Q: The target is Glyoxalase domain-containing protein 5: MAWKERGTSPPSCFIQRLDHLVLTVKSIEDTVAFYSKVLGMEVVTFKKFNLHEAGQEFEPKAQCPVPGSADFCLITAVPLEQLLEHLQACGVAIEEGPVARTGAVGPITSIYFRDPDENLVEVSKYCTDVAAGTEGEP

The starting minibinder is: GAHHYGPHASLAFGPRRSKMMALLLRLAQRGKKKRERYAGDPEMAGVVKEIEELVAEMREKLYDAETDKDYKELRRIARRIKKLLAQ

Structure prediction before any mutation:
Amino acid sequence: MAWKERGTSPPSCFIQRLDHLVLTVKSIEDTVAFYSKVLGMEVVTFKKFNLHEAGQEFEPKAQCPVPGSADFCLITAVPLEQLLEHLQACGVAIEEGPVARTGAVGPITSIYFRDPDENLVEVSKYCTDVAAGTEGEP
Amino acid sequence: GAHHYGPHASLAFGPRRSKMMALLLRLAQRGKKKRERYAGDPEMAGVVKEIEELVAEMREKLYDAETDKDYKELRRIARRIKKLLAQ
Repeated sequence: MAWKERGTSPPSCFIQRLDHLVLTVKSIEDTVAFYSKVLGMEVVTFKKFNLHEAGQEFEPKAQCPVPGSADFCLITAVPLEQLLEHLQACGVAIEEGPVARTGAVGPITSIYFRDPDENLVEVSKYCTDVAAGTEGEP
Repeated sequence: GAHHYGPHASLAFGPRRSKMMALLLRLAQRGKKKRERYAGDPEMAGVVKEIEELVAEMREKLYDAETDKDYKELRRIARRIKKLLAQ
């Protein structure tokens, strides 16, 4: 009650959102194959994960554009049991999980694995109890 | 392979591929549960095997799916899996 009535929406944030990140990879083809097969990502133009082949990065670039230096978390709505079975079917080893962690807006359960450059990939699902709150439910 | 991306590419989650991936994972889990439920049942062994083969085919084809034709084929496979699961 009080949260919904406390006033107008806050002013627009100075920074609205993360638009994209760049990964430097050993092989564009291997990376695309991995994320397409395992996570269902598709090749697009200049969105979310931009991939640069090591040594052929766009300028300006990161100071140390090293394959394998990324560690990021993706959120899924799919039950994690189904993701685990899918990862096994894709031949992807589970490094850790399912384990309880703290996400940006509340508790999550996470599964960790590696991509072809050994980047750490975390895929997580928010706990239903947190998502039942006003902030976590779309 | 057949795809050359050059030294740059971008990845995102598109709604059509994301929905198909979620469907695949759900059908795969149902197939696993059906195998467990009917373990040792010779009348169901063929059905379970066909489900598992179709799930594997769907997974492989989703990897390369790009066109409306590709997604029409994926939906055809998914419908066949659903029919077998109802048996």

A: All structures here are computed rather than measured, as is every verdict on whether binding rises, falls or holds.

Q: What does Arg17Lys do? In the binder's first helix, Arg17 lies against target Gly40, Met41 and Glu42.

A: It is predicted to boost binding, and this mutant becomes the parent sequence. Lys17 still rests on target Gly40 and Glu42. Lysine keeps a positive charge near the glutamate, and its slimmer tip may fit more easily.

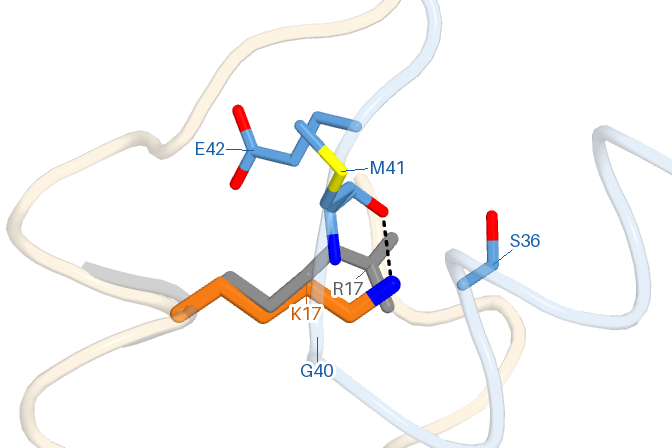
Arg17Lys near target Gly40, Met41 and Glu42, with the old side chain gray, the new one orange and target residues blue. Only one of the repeated predictions is pictured each time, with dashes for its possible hydrogen bonds; the discussion ignores those that don't recur across predictions.

Q: Ala9, in the binder's strand, shares a backbone hydrogen bond with target Leu51. What about Ala9Gly?

A: It underperforms badly in silico, with no reliable placement on the target. Glycine could make the same bond, but its flexibility probably unsettles the strand pairing. Ala9 stays.

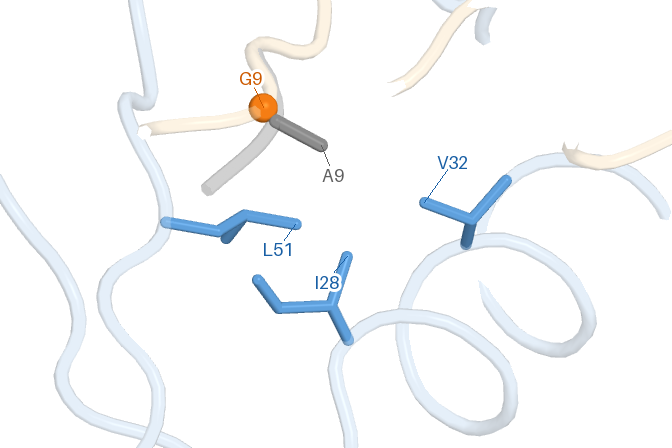
Ala9Gly with target Ile28, Val32 and Leu51.

Q: And Leu25Thr? This first-helix leucine touches target Val78, Gln82 and His86.

A: The swap is predicted to diminish binding and is dropped. Thr25 retains target Gln82 and His86 but misses Val78, although binder Gln29 picks up target Glu85. Threonine is probably too short and polar here.

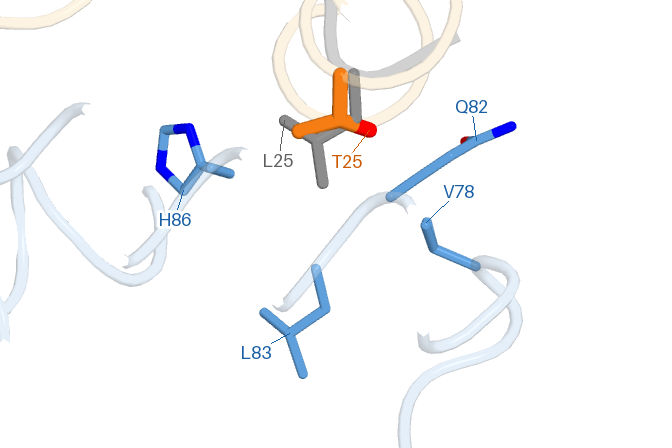
Leu25Thr with target Val78, Gln82 and His86.

Q: Met21, on the same helix, only grazes target Ser36, Lys37, Leu39, Gly40 and His86. How does Met21Val fare?

A: Predicted binding falls sharply, and no dependable bound arrangement emerges, so methionine remains. Such light contacts don't explain the size of the loss, though valine's branching near the backbone may disturb the helix.

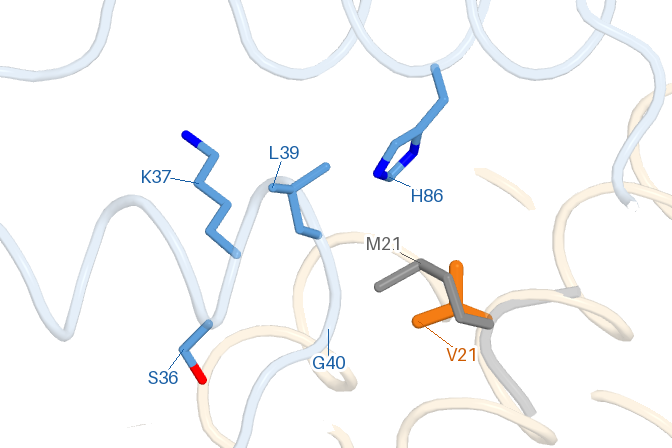
Met21Val with target Ser36, Lys37, Leu39, Gly40 and His86.

Q: What happens with Phe13His, in a binder loop where the ring sits against target Leu39, Met41 and Leu74?

A: This mutant greatly underperforms in silico and has no convincing docked position. Those three target residues are hydrophobic, so a polar ring likely suits them poorly. Phe13 is kept.

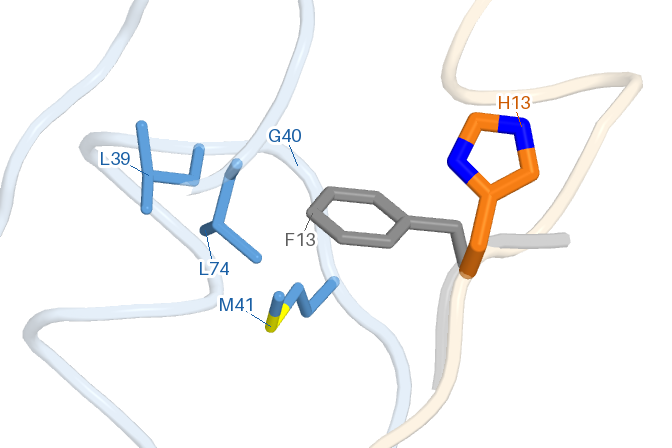
Phe13His with target Leu39, Met41 and Leu74.

Q: Gln29, in the binder's first helix, hydrogen-bonds to target Glu81 and Gln82 and leans on the latter. What does Gln29His do?

A: It outperforms the parent sequence in silico and is carried forward. His29 lies against target Glu81, Gln82 and Glu85 and hydrogen-bonds to Glu85. The ring seems to cover more of this acidic helix while still offering a polar bond.

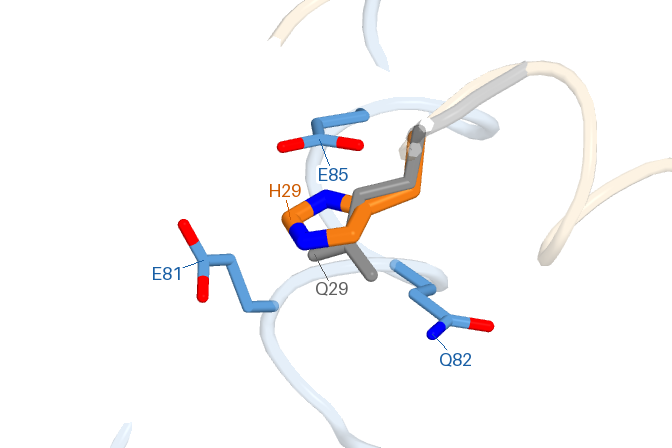
Gln29His with target Glu81, Gln82 and Glu85.

Q: In the binder's second helix, Tyr63 contacts target Ala33, Ser36 and Lys37. What about Tyr63Ala?

A: The swap is predicted to boost binding, and it joins Lys17 and His29 in the parent sequence. Ala63 touches only target Lys37, so the contacts don't account for the gain. Perhaps the bulky ring hinders how the rest of the binder settles.

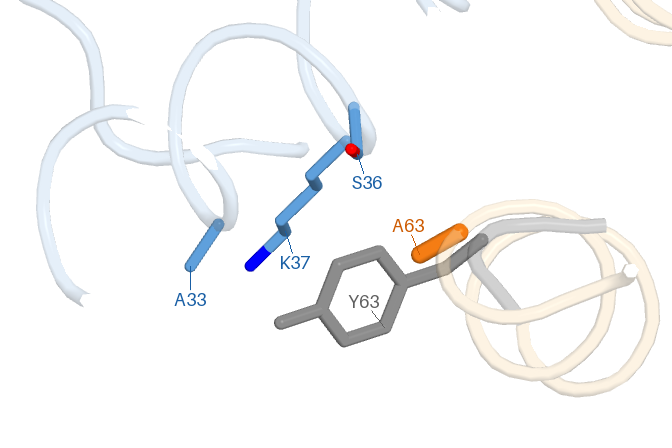
Tyr63Ala with target Ala33, Ser36 and Lys37.

Q: And Ala12Val? This strand alanine pairs its backbone with target Glu42 and touches Val44 and Lys47.

A: It underperforms in silico, so alanine stays. Val12 keeps the same contacts, and binder Ser10 even adds others with target Thr45 and Lys47. The cause is unclear, but extra bulk could strain the paired strands.

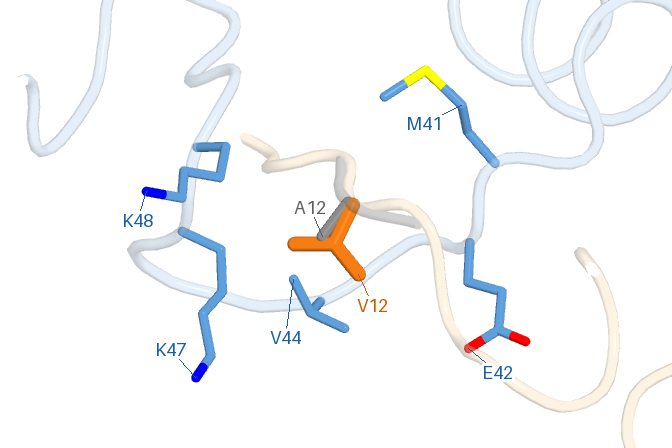
Ala12Val with target Glu42, Val44 and Lys47.

Q: Binder Ser10, also in the strand, pairs with the backbone of target Val44, touches Val44 and Phe46, and hydrogen-bonds to Asn50 and the Phe46 backbone. How does Ser10Glu do?

A: It is predicted to diminish binding severely and is discarded. Glu10 keeps the backbone pairing and touches target Lys47 and Asn50, but serine's other hydrogen bonds vanish, and binder Ala12 loses target Val44. Binder Leu11 gains a backbone bond to target Lys48, which apparently cannot compensate. Glutamate is probably too long for this small polar niche.

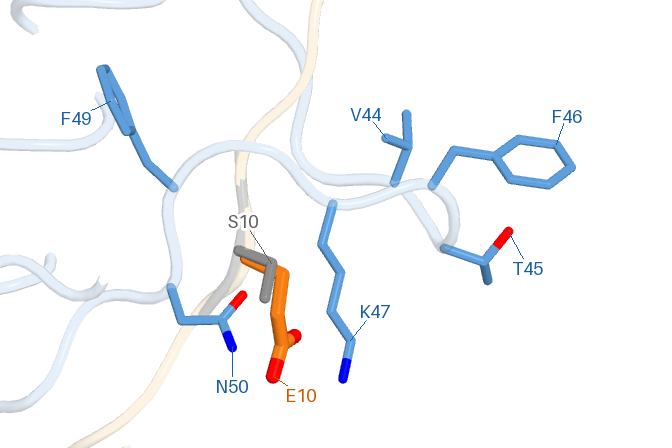
Ser10Glu with target Val44, Phe46, Lys47 and Asn50.

Q: What does Leu25Met do, replacing the leucine that meets target Val78, Gln82 and His86?

A: Predicted binding is essentially unchanged, and the parent sequence keeps leucine. Met25 holds target Val78 and His86 and trades Gln82 for Leu83. A flexible hydrophobic chain of similar volume seems to do the same job.

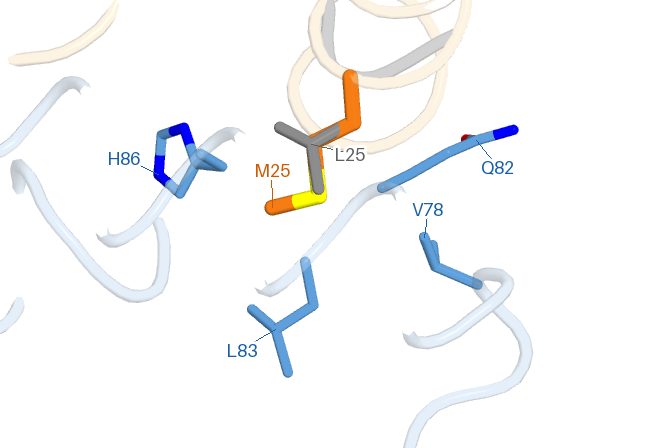
Leu25Met with target Val78, Gln82, Leu83 and His86.

Q: How about Phe13Thr, at the loop position facing target Leu39, Met41 and Leu74?

A: The mutant underperforms in silico and is set aside. Thr13 merely brushes target Met41, and binder Met21 loses its contacts with target Gly40 and His86. A small side chain likely leaves the hydrophobic patch uncovered.

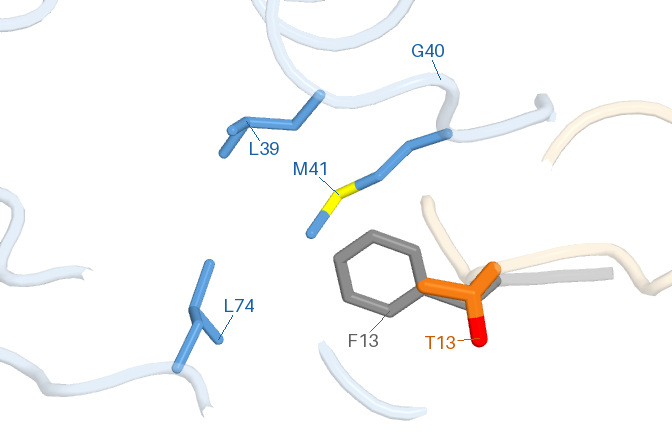
Phe13Thr with target Leu39, Met41 and Leu74.

Q: His29Gln puts glutamine back where histidine touches target Glu81, Gln82 and Glu85 and hydrogen-bonds to Glu85. What follows?

A: A large drop in predicted binding, so His29 stays. Gln29 bonds to target Glu81 and Gln82 again but gives up Glu85, while binder Met21 loses target Gly40 and His86. This suggests that histidine helps seat the helix beyond its own position.

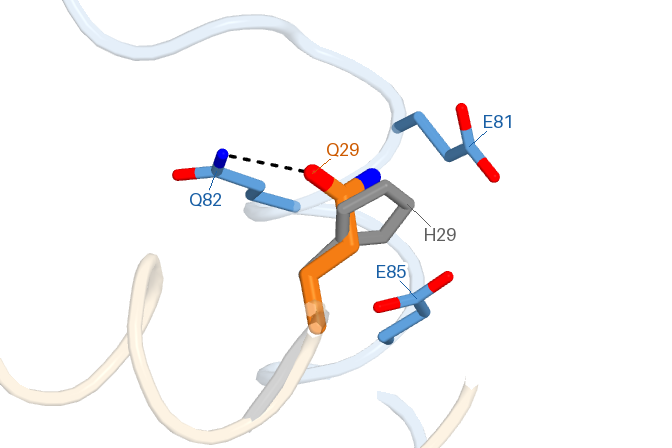
His29Gln with target Glu81, Gln82 and Glu85.

Q: And Phe13Leu, with an aliphatic side chain replacing the ring on target Leu39, Met41 and Leu74?

A: That swap is predicted to diminish binding and is not adopted. Leu13 reaches only target Met41, and binder Met21 again parts from target Gly40 and His86. Hydrophobicity alone appears insufficient without the reach of the phenyl ring.

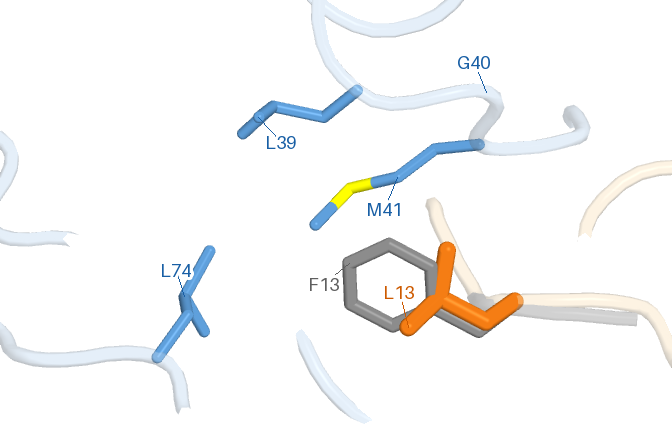
Phe13Leu with target Leu39, Met41 and Leu74.

Q: Arg59, in the binder's second helix, hydrogen-bonds to target His86 and rests against it and Ala89. What does Arg59Pro do?

A: It underperforms by a wide margin in silico, so arginine remains. Pro59 makes no lasting contact with the target. Binder Lys17 loses a hydrogen bond to the target Met41 backbone, and binder Met21 loses target Gly40 and His86, though binder Ala63 gains target Ser36. Besides removing arginine's interactions, proline probably distorts the helix.

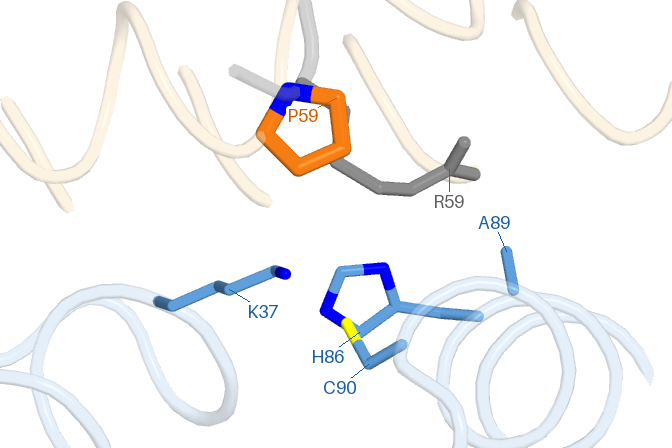
Arg59Pro with target His86 and Ala89.

Q: What about Leu25Tyr, where the leucine sits among target Val78, Gln82 and His86?

A: Binding is predicted to diminish steeply, and leucine is retained. Tyr25 touches target Val78, Leu83 and His86 and hydrogen-bonds to the Val38 backbone, while binder Met21 gains target Leu39. These contacts don't explain the loss, but the large, rigid ring may crowd the site.

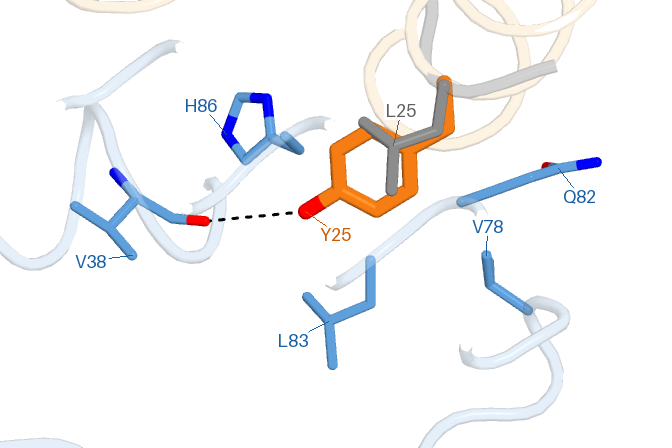
Leu25Tyr with target Val38, Val78, Leu83 and His86.

Q: How does His29Met fare, given histidine's contacts with target Glu81, Gln82 and Glu85 and its hydrogen bond to Glu85?

A: It underperforms the parent sequence in silico and is left out. Met29 touches the same three residues without the hydrogen bond. Binder Met21 also loses target Gly40 and His86, and binder Leu25 loses target Val78. Since glutamine lacks that bond too, the link to target Glu85 probably matters.

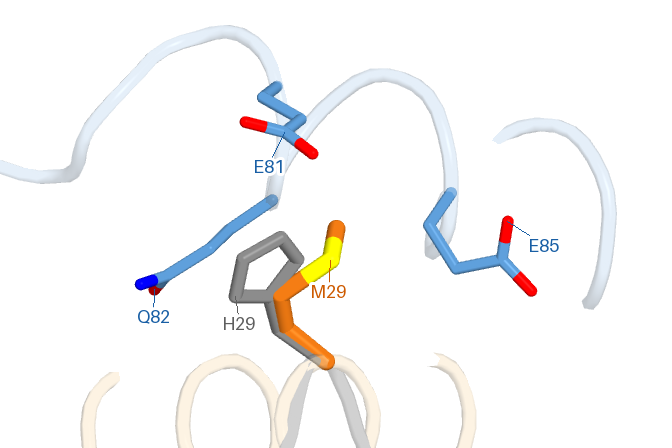
His29Met with target Glu81, Gln82 and Glu85.

Q: Which sequence is best overall?

A: The one carrying Arg17Lys + Gln29His + Tyr63Ala. It far outperforms the starting design in silico, and its interface is modelled with confidence.

Its sequence is: GAHHYGPHASLAFGPRKSKMMALLLRLAHRGKKKRERYAGDPEMAGVVKEIEELVAEMREKLADAETDKDYKELRRIARRIKKLLAQ

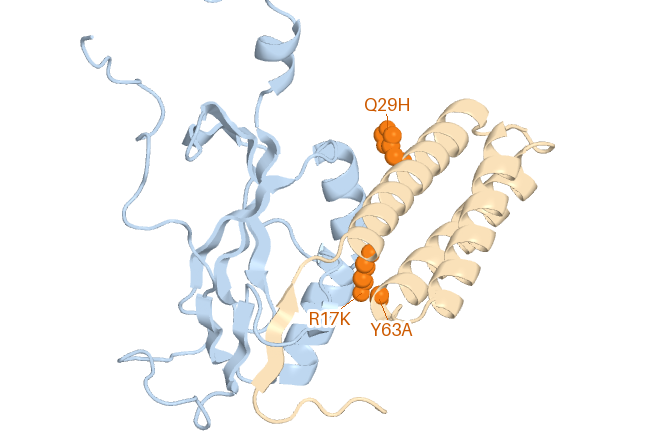
The whole final complex, with the target pale blue, the binder pale orange and side chains that differ from the start as orange spheres.

Q: What does this target want from a binder?

A: The predictions favor a binder strand whose backbone pairs with target Glu42, Val44, Phe49 and Leu51, with small side chains at binder Ala9, Ser10 and Ala12. Binder Tyr5, His8 and Leu11 add contacts, though no swap tests them. Just past the strand, binder Phe13 supplies the large nonpolar ring preferred by target Leu39, Met41 and Leu74.

On the binder's helices, they favor lysine at 17, methionine at 21, leucine or methionine at 25, and alanine over tyrosine at 63. Binder His29 bonds to target Glu85, and binder Arg59 to target His86. Binder Lys32 and Lys33, also untested, form salt bridges with target Glu85 and Glu81, respectively.

They disfavor glycine at binder position 9, larger residues at 10 and 12, smaller or polar ones at 13, valine at 21, threonine or tyrosine at 25, glutamine or methionine at 29, and proline at 59. Added contacts alone are a poor guide to predicted binding.